# Shaping a minibinder for a DUF5655 protein

The target is a DUF5655 domain-containing protein from *Flavobacterium*.

Target sequence: MTRKEHWKNQLNNYTELIEKYKWKQEPMLELVKLFLTNGISELFFPSNSHAALGLSKFANYPLRTEHNMVFISYDQDEDIFKIYFYRGKKNDWLFKKETTVVEDKDINRIKYWLNLI

Starting binder: MTNRDLIKEFMRIYSGKTMDSDELARLFIAFMEKKGIKLSEEAKEEIFEIYRQALDEGNDRVYQNKLVEVLESQ

In silico complex, binder last:
């Protein structure tokens, strides 16, 4: 499966959650659309864990989980994004950031983290 | 309501709350027991393993199918 196909699957996944299951996940769908237009989708592979969008330099296990990842979820009860910076198998979760809006500074931090390997 | 519907409802409620696999497994077990589903100790152990492997899978459909299989085997 190509990177482009993986990203299309993410679009479809969030659309299904919103339309079929009536989840309030429009903010995640808009984030995926942003990543398709701002270059993130050309740099990183997406994945899913517990409805969070995972980002990695690698498509598949084991390389994906052996290296840095970022997970982004939207808590629809609190109306807040949660960004998890994961250091691979060395550590479960390094730290979390919460924001109502994913801004360019957040995107730059995500890119920085993922490029640390 | 099917077992798959219950799993989707659990995911809807807990989406964005935590990424800790063991915490999610504990919450899932509690959710199912609150719905009146009794879980054997063997089923609970399988559920913990499924959540621990979910990160490796990177695909929510795969581990959801595994959870359905656990619920339907008891």
């Amino acid at each position: 499966m190509t990177r482009k196909e993986h990203w299309k699957n993410q679009l479809n996944n969030y659309t299904e959650l919103i339309e079929k299951y009536k989840w309030k996940q429009e903010p995640m769908l808009e984030l995926v659309k942003l990543f398709l237009t701002n270059g993130i989708s050309e740099l990183f592979f997406p994945s899913n864990s517990h409805a969070a969008l995972g980002l990695s330099k690698f498509a598949n296990y084991p390389l994906r989980t052996e290296h840095n990842m970022v997970f982004i979820s939207y808590d629809q009860d609190e109306d807040i994004f949660k960004i998890y910076f994961y250091r691979g198998k060395k550590n479960d979760w390094l730290f979390k950031k919460e924001t109502t809006v994913v801004e360019d500074k957040d995107i730059n931090r995500i890119k920085y983290w993922l490029n640390l390997i | 309501m099917t077992n798959r519907d219950l799993i989707k409802e659990f995911m809807r409620i807990y989406s964005g709350k935590t990424m800790d696999s063991d915490e999610l497994a504990r919450l899932f077990i509690a959710f199912m027991e609150k719905k009146g589903i009794k879980l054997s100790e063997e089923a609970k152990e399988e559920i913990f393993e499924i959540y621990r492997q979910a990160l490796d899978e990177g695909n929510d459909r795969v581990y959801q199918n595994k959870l359905v299989e656990v619920l339907e085997s008891q």

Every structure and binding outcome here is a computed prediction, not a measurement.

## Helix 1 and the binder's loops

Binder K8, in helix 1, rests against target Y21, while loop residue E57 grazes target R64. What do the swaps K8→F and E57→P do?

The variant scores below the start, which remains the parent sequence. F8 still meets target Y21, but binder G58 and N59 lose their backbone hydrogen bonds with target N48, perhaps because proline constrains their loop.

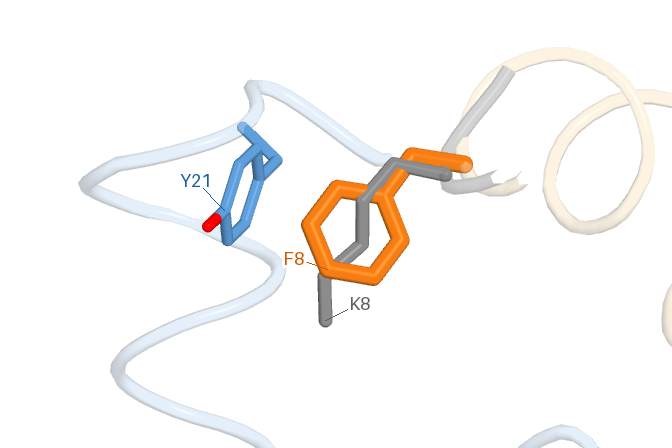
K8→F beside target Y21, with the old side chain gray, the new one orange and the target blue. Here and below, any dashes link polar atoms that lie close in one sampled model; the text counts only contacts that most of the models share.

Binder loop residue M19 lies against target A52, F71, Y84 and W93, and G58 pairs backbones with target N48. How do M19→R and G58→D fare?

The predicted effect is strongly negative. No reliable pose emerges, so contacts cannot explain why.

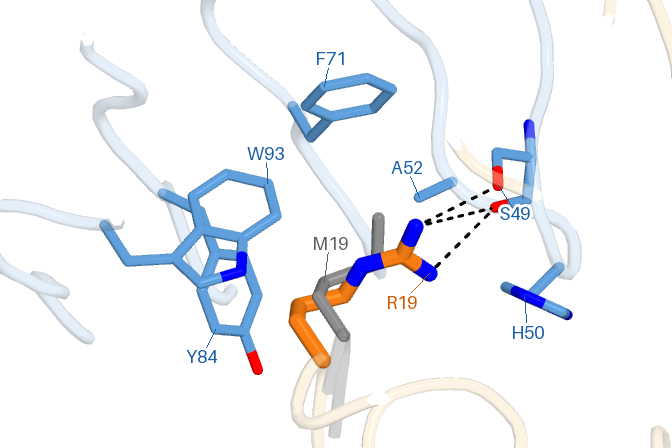
M19→R near target A52, F71, Y84 and W93.

The backbone of binder loop residue G16 hydrogen-bonds to target K82, while D60, in helix 4, bonds to the backbone of target H50 and A51. What follows from G16→W and D60→T?

This round scores far below the parent sequence, with the binder's placement uncertain. Threonine may poorly replace aspartate as a hydrogen-bond acceptor, or tryptophan may crowd the loop.

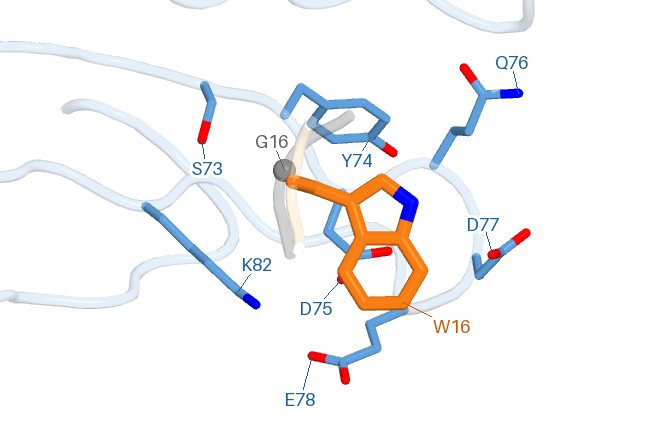
G16→W, overlaid on the earlier pose, near target D75, D77 and K82.

Binder loop residue K17 forms salt bridges with target D75 and D77. What if K17→Y accompanies G58→M, at the backbone link to target N48?

The pair is predicted to weaken binding greatly. The pose is unresolved, though losing a positive charge beside two aspartates is a plausible cost.

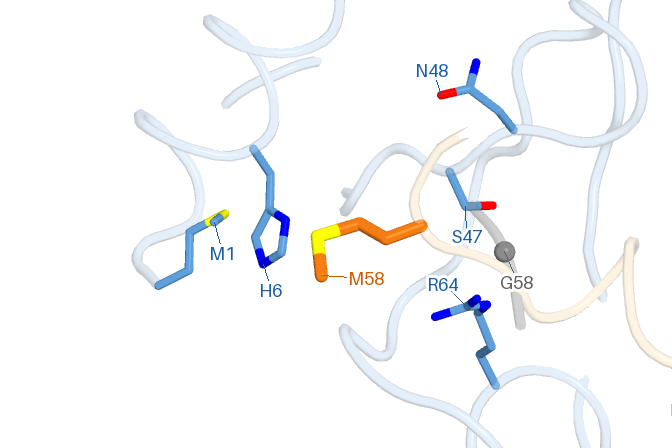
G58→M near target S47, N48 and R64.

Binder S15, in helix 1, brushes target residues including W23 and H50, while loop residue D20 has no consistent partner. Do S15→K and D20→L matter?

They do: the variant scores far below the parent sequence. Without a dependable pose, the cause stays open.

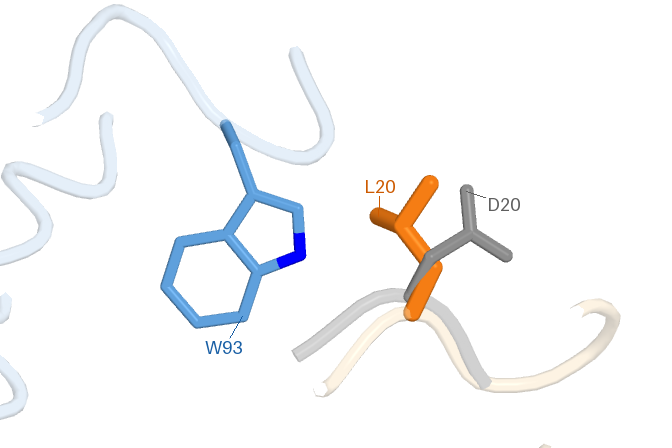
D20→L, overlaid on the earlier pose, near target W93.

Binder Y63, in helix 4, touches and hydrogen-bonds to target H50. How does Y63→K do alongside G58→T, next to target N48?

The predicted effect is large and negative, and no trustworthy pose results. A branched threonine might strain the loop, or the aromatic ring might be missed.

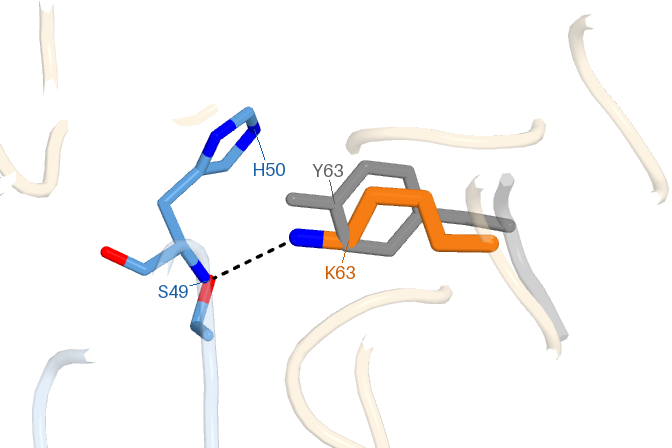
Y63→K beside target S49 and H50.

## Around target H50 and the aromatic strands

Binder A54, in helix 3, only skims target S49 and H50. What happens with A54→W and G16→A, at the backbone bond to target K82?

The design scores far above the parent sequence and replaces it. W54 lies against target H50, while A16 keeps its bond and reaches target D75. Better packing probably outweighs the hydrogen bonds binder Y63 loses, though this round cannot divide the credit.

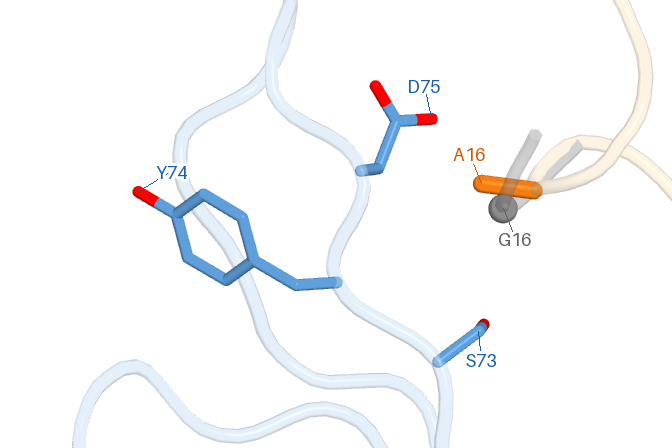
G16→A beside target S73, Y74 and D75.

Binder M11, in helix 1, contacts target W23 and H50, and L55, in helix 3, contacts target F71 and Y86. What comes of M11→L and L55→K?

They are predicted to weaken binding. L11 loses target H50 and K55 loses target F71, suggesting that shorter reach and added charge suit these rings less well.

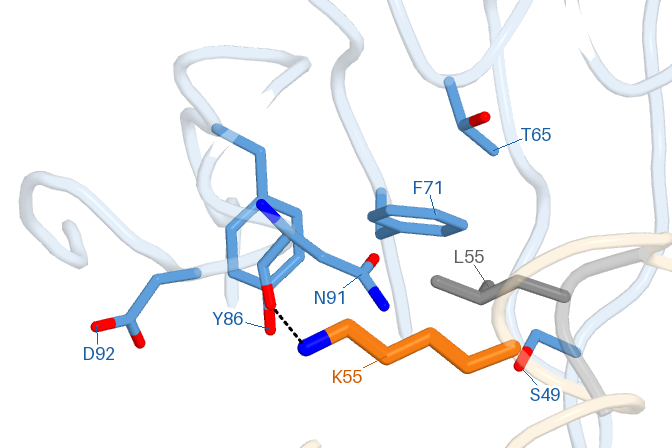
L55→K near target T65, F71 and Y86.

Binder D56, in helix 3, touches target Y61 and bonds through its backbone to target R64. How does D56→L fare with K8→M, beside target Y21?

The predicted effect is positive, and both swaps carry forward. M8 spans target Y21 and W23, L56 meets target T65, and binder F10 and S15 engage target H50. Flexible, uncharged methionine plausibly fits the aromatic pair, but either swap could be responsible.

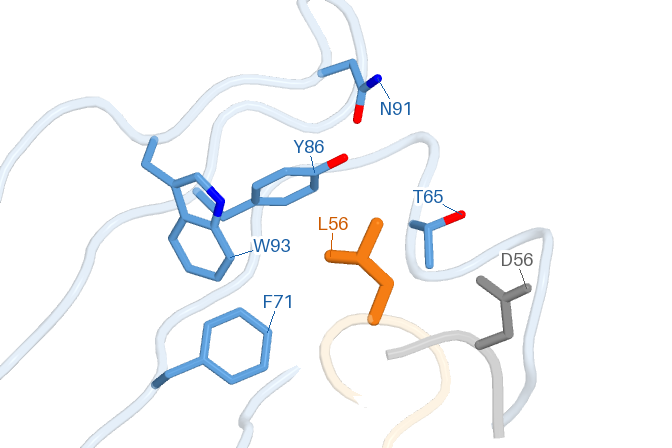
D56→L, with the old binder overlaid on the new pose, near target T65, F71 and Y86.

Binder M19 still lies against target A52, F71, Y84 and W93, and G58 still pairs with target N48. What do M19→R and G58→D do in this background?

Now they score above the parent sequence and are kept. R19 retains the aromatic contacts and hydrogen-bonds to target S49, while D58 touches target S47 and bonds to target N48 and Y61. Arginine can lie along rings while its tip donates hydrogen bonds. The intervening swaps may have steadied the pose enough to accommodate this pair.

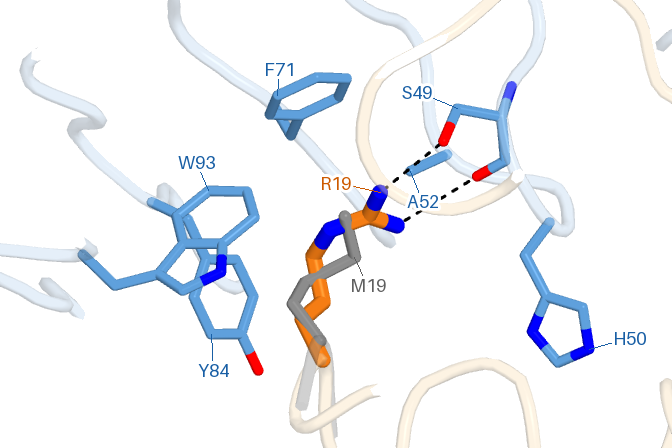
M19→R among target S49, F71, Y84 and W93.

Binder M8 contacts target Y21 and W23, and W54 covers target S49 and H50. Where do M8→I and W54→A lead?

The result scores far below the parent sequence. I8 keeps both partners, but A54 hardly reaches target S49, and binder D58 loses its hydrogen bonds. The missing tryptophan looks the likelier cause.

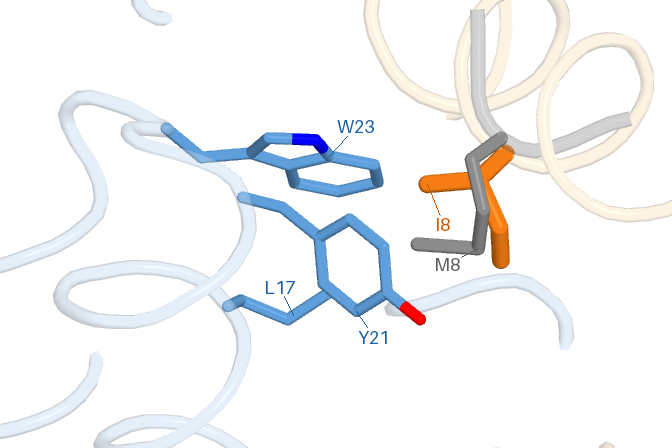
M8→I near target L17, Y21 and W23.

Binder R61, in helix 4, grazes target E16. What about R61→L with W54→S, at the same contact with target S49 and H50?

The predicted effect is negative. S54 hydrogen-bonds to both residues, yet binder L24 loses its contact with target H50 and Y51 its bond there. L61 finds no steady partner. A large ring at 54 may support the surrounding packing better.

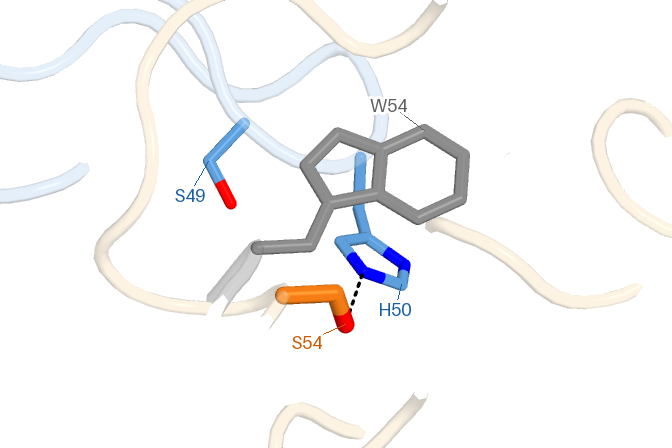
W54→S beside target S49 and H50.

## The binder's 16–19 loop and helices 2 to 4

Binder R19 links target S49 with F71, Y84 and W93, while E57 rests on target Y61. How do R19→T and E57→I compare?

They are predicted to weaken binding sharply. I57 adds a backbone bond to target Y61, but T19 loses target S49 and F71, probably because it is too short.

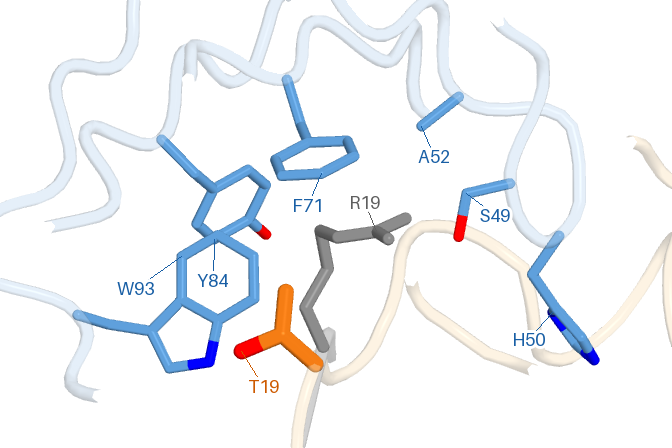
R19→T near target S49, F71, Y84 and W93.

Binder A16 sits against target D75. What happens when A16→E joins R19→Y, at the target's aromatic patch?

This round scores far below the parent sequence. The pose shifts, Y19 retains only target Y84, and binder K17 loses its salt bridges. E16 pairs with target K82 but lies near target D75, where repulsion may offset that gain.

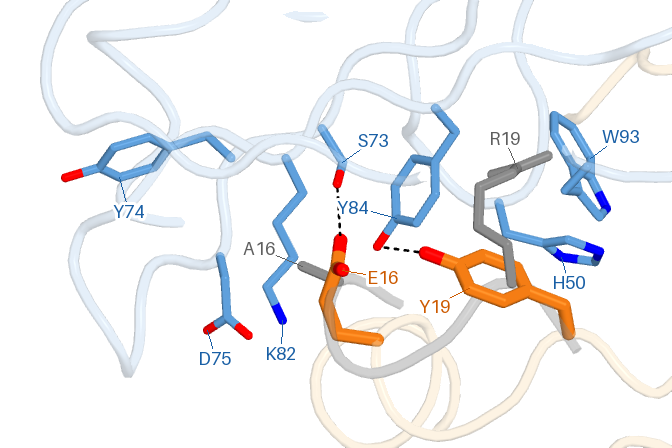
A16→E and R19→Y near target D75, K82, Y84 and W93.

Binder K17 bridges to target D75 and D77, and L55 now contacts target S49 and H50. What do K17→H and L55→Y bring?

Their predicted effect is negative. Y55 keeps only target H50, and H17 has no stable contact. Shorter and mostly neutral, histidine probably cannot replace lysine at this acidic patch.

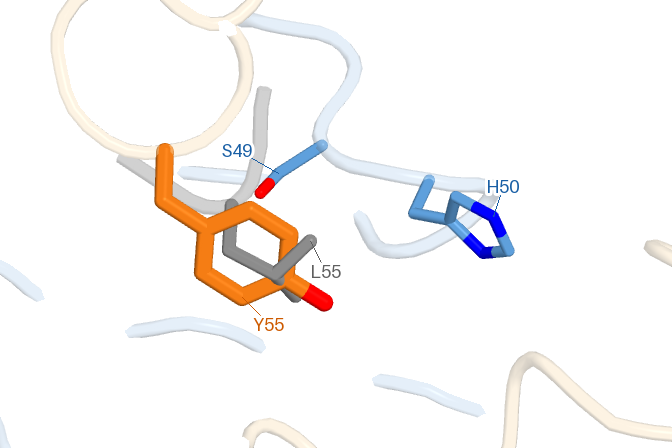
L55→Y beside target S49 and H50.

Binder S15 touches target H50, and A16 engages target D75 and K82. How do S15→P and A16→S turn out?

They score far below the parent sequence. The binder shifts, both new residues make only glancing contacts, and its K17 salt bridges vanish. Proline may distort the end of helix 1.

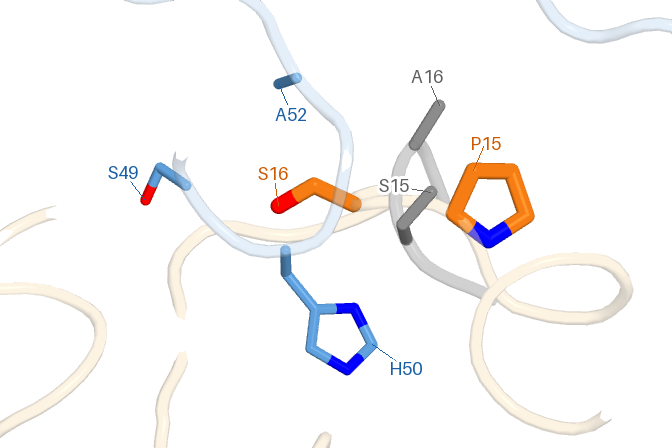
S15→P and A16→S, with the old binder overlaid on the new pose, near target S49, H50 and A52.

Binder Y51, in helix 3, hydrogen-bonds to target H50, while D60 bonds to target N48, H50 and A51. What follows Y51→R and D60→Y?

The swaps are predicted to weaken binding greatly. R51 has no lasting contact, and Y60 meets target N13, E16 and L17 instead. Losing the bonds around the target's H50 loop is the likely cost.

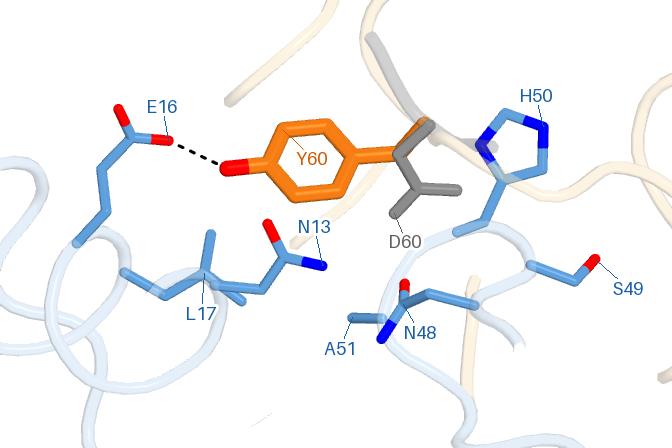
D60→Y with target N13, E16, L17, N48 and H50.

Binder L24, in helix 2, leans on target H50. What if L24→N comes with R19→K, which keeps the charge beside target S49 and the aromatic patch?

The predicted effect is strongly negative. In a shifted pose, K19 meets only target D92 and N24 disengages. Charge alone may not replace arginine's flat, hydrogen-bonding tip, although the lost leucine could also be to blame.

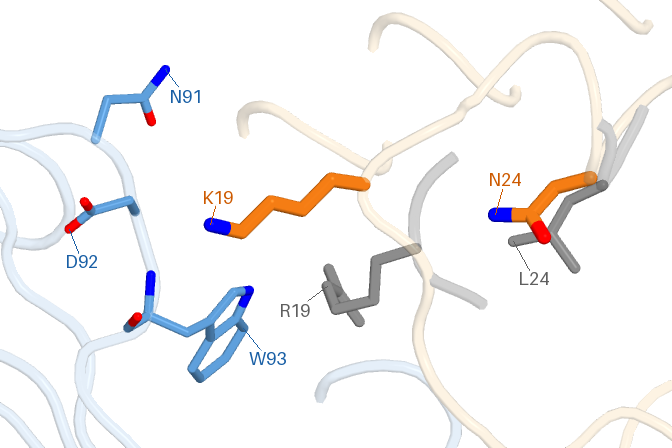
R19→K and L24→N, with the old binder overlaid on the new pose, near target N91, D92 and W93.

## The whole interface

The best design carries K8→M, G16→A, M19→R, A54→W, D56→L and G58→D. It scores far above the start, with a confidently predicted interface.

Final binder: MTNRDLIMEFMRIYSAKTRDSDELARLFIAFMEKKGIKLSEEAKEEIFEIYRQWLLEDNDRVYQNKLVEVLESQ

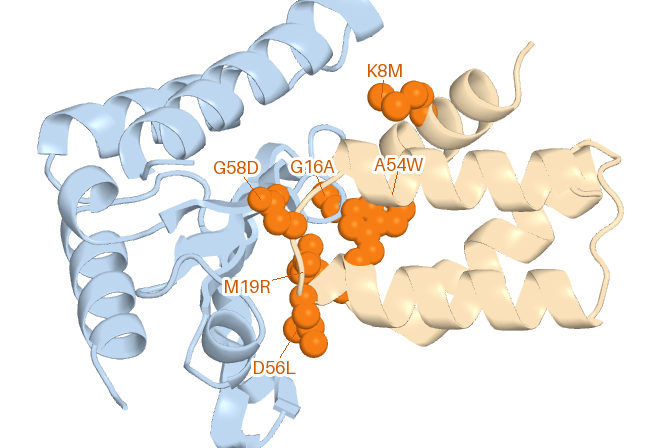
The final complex, with the target pale blue, the binder pale orange and the changed side chains as orange spheres.

The predictions favor surrounding target H50 with nonpolar and aromatic side chains: binder M11, L24, Y51, W54 and L55. Aspartates at binder 58 and 60 hydrogen-bond to the same target loop. Elsewhere, they favor methionine at 8 against target Y21 and W23, a small alanine at 16, lysine at 17 for target D75 and D77, arginine at 19 between target S49 and the aromatic patch, and leucine at 56 near target Y86.

They disfavor shrinking binder 54, removing the charge at 17 or 60, and placing proline at 15 or 57 or a bulky or acidic residue at 16. Because the swaps came in pairs, these preferences are inferences, and context matters: binder R19 and D58 are favored only after other parts of the interface have changed.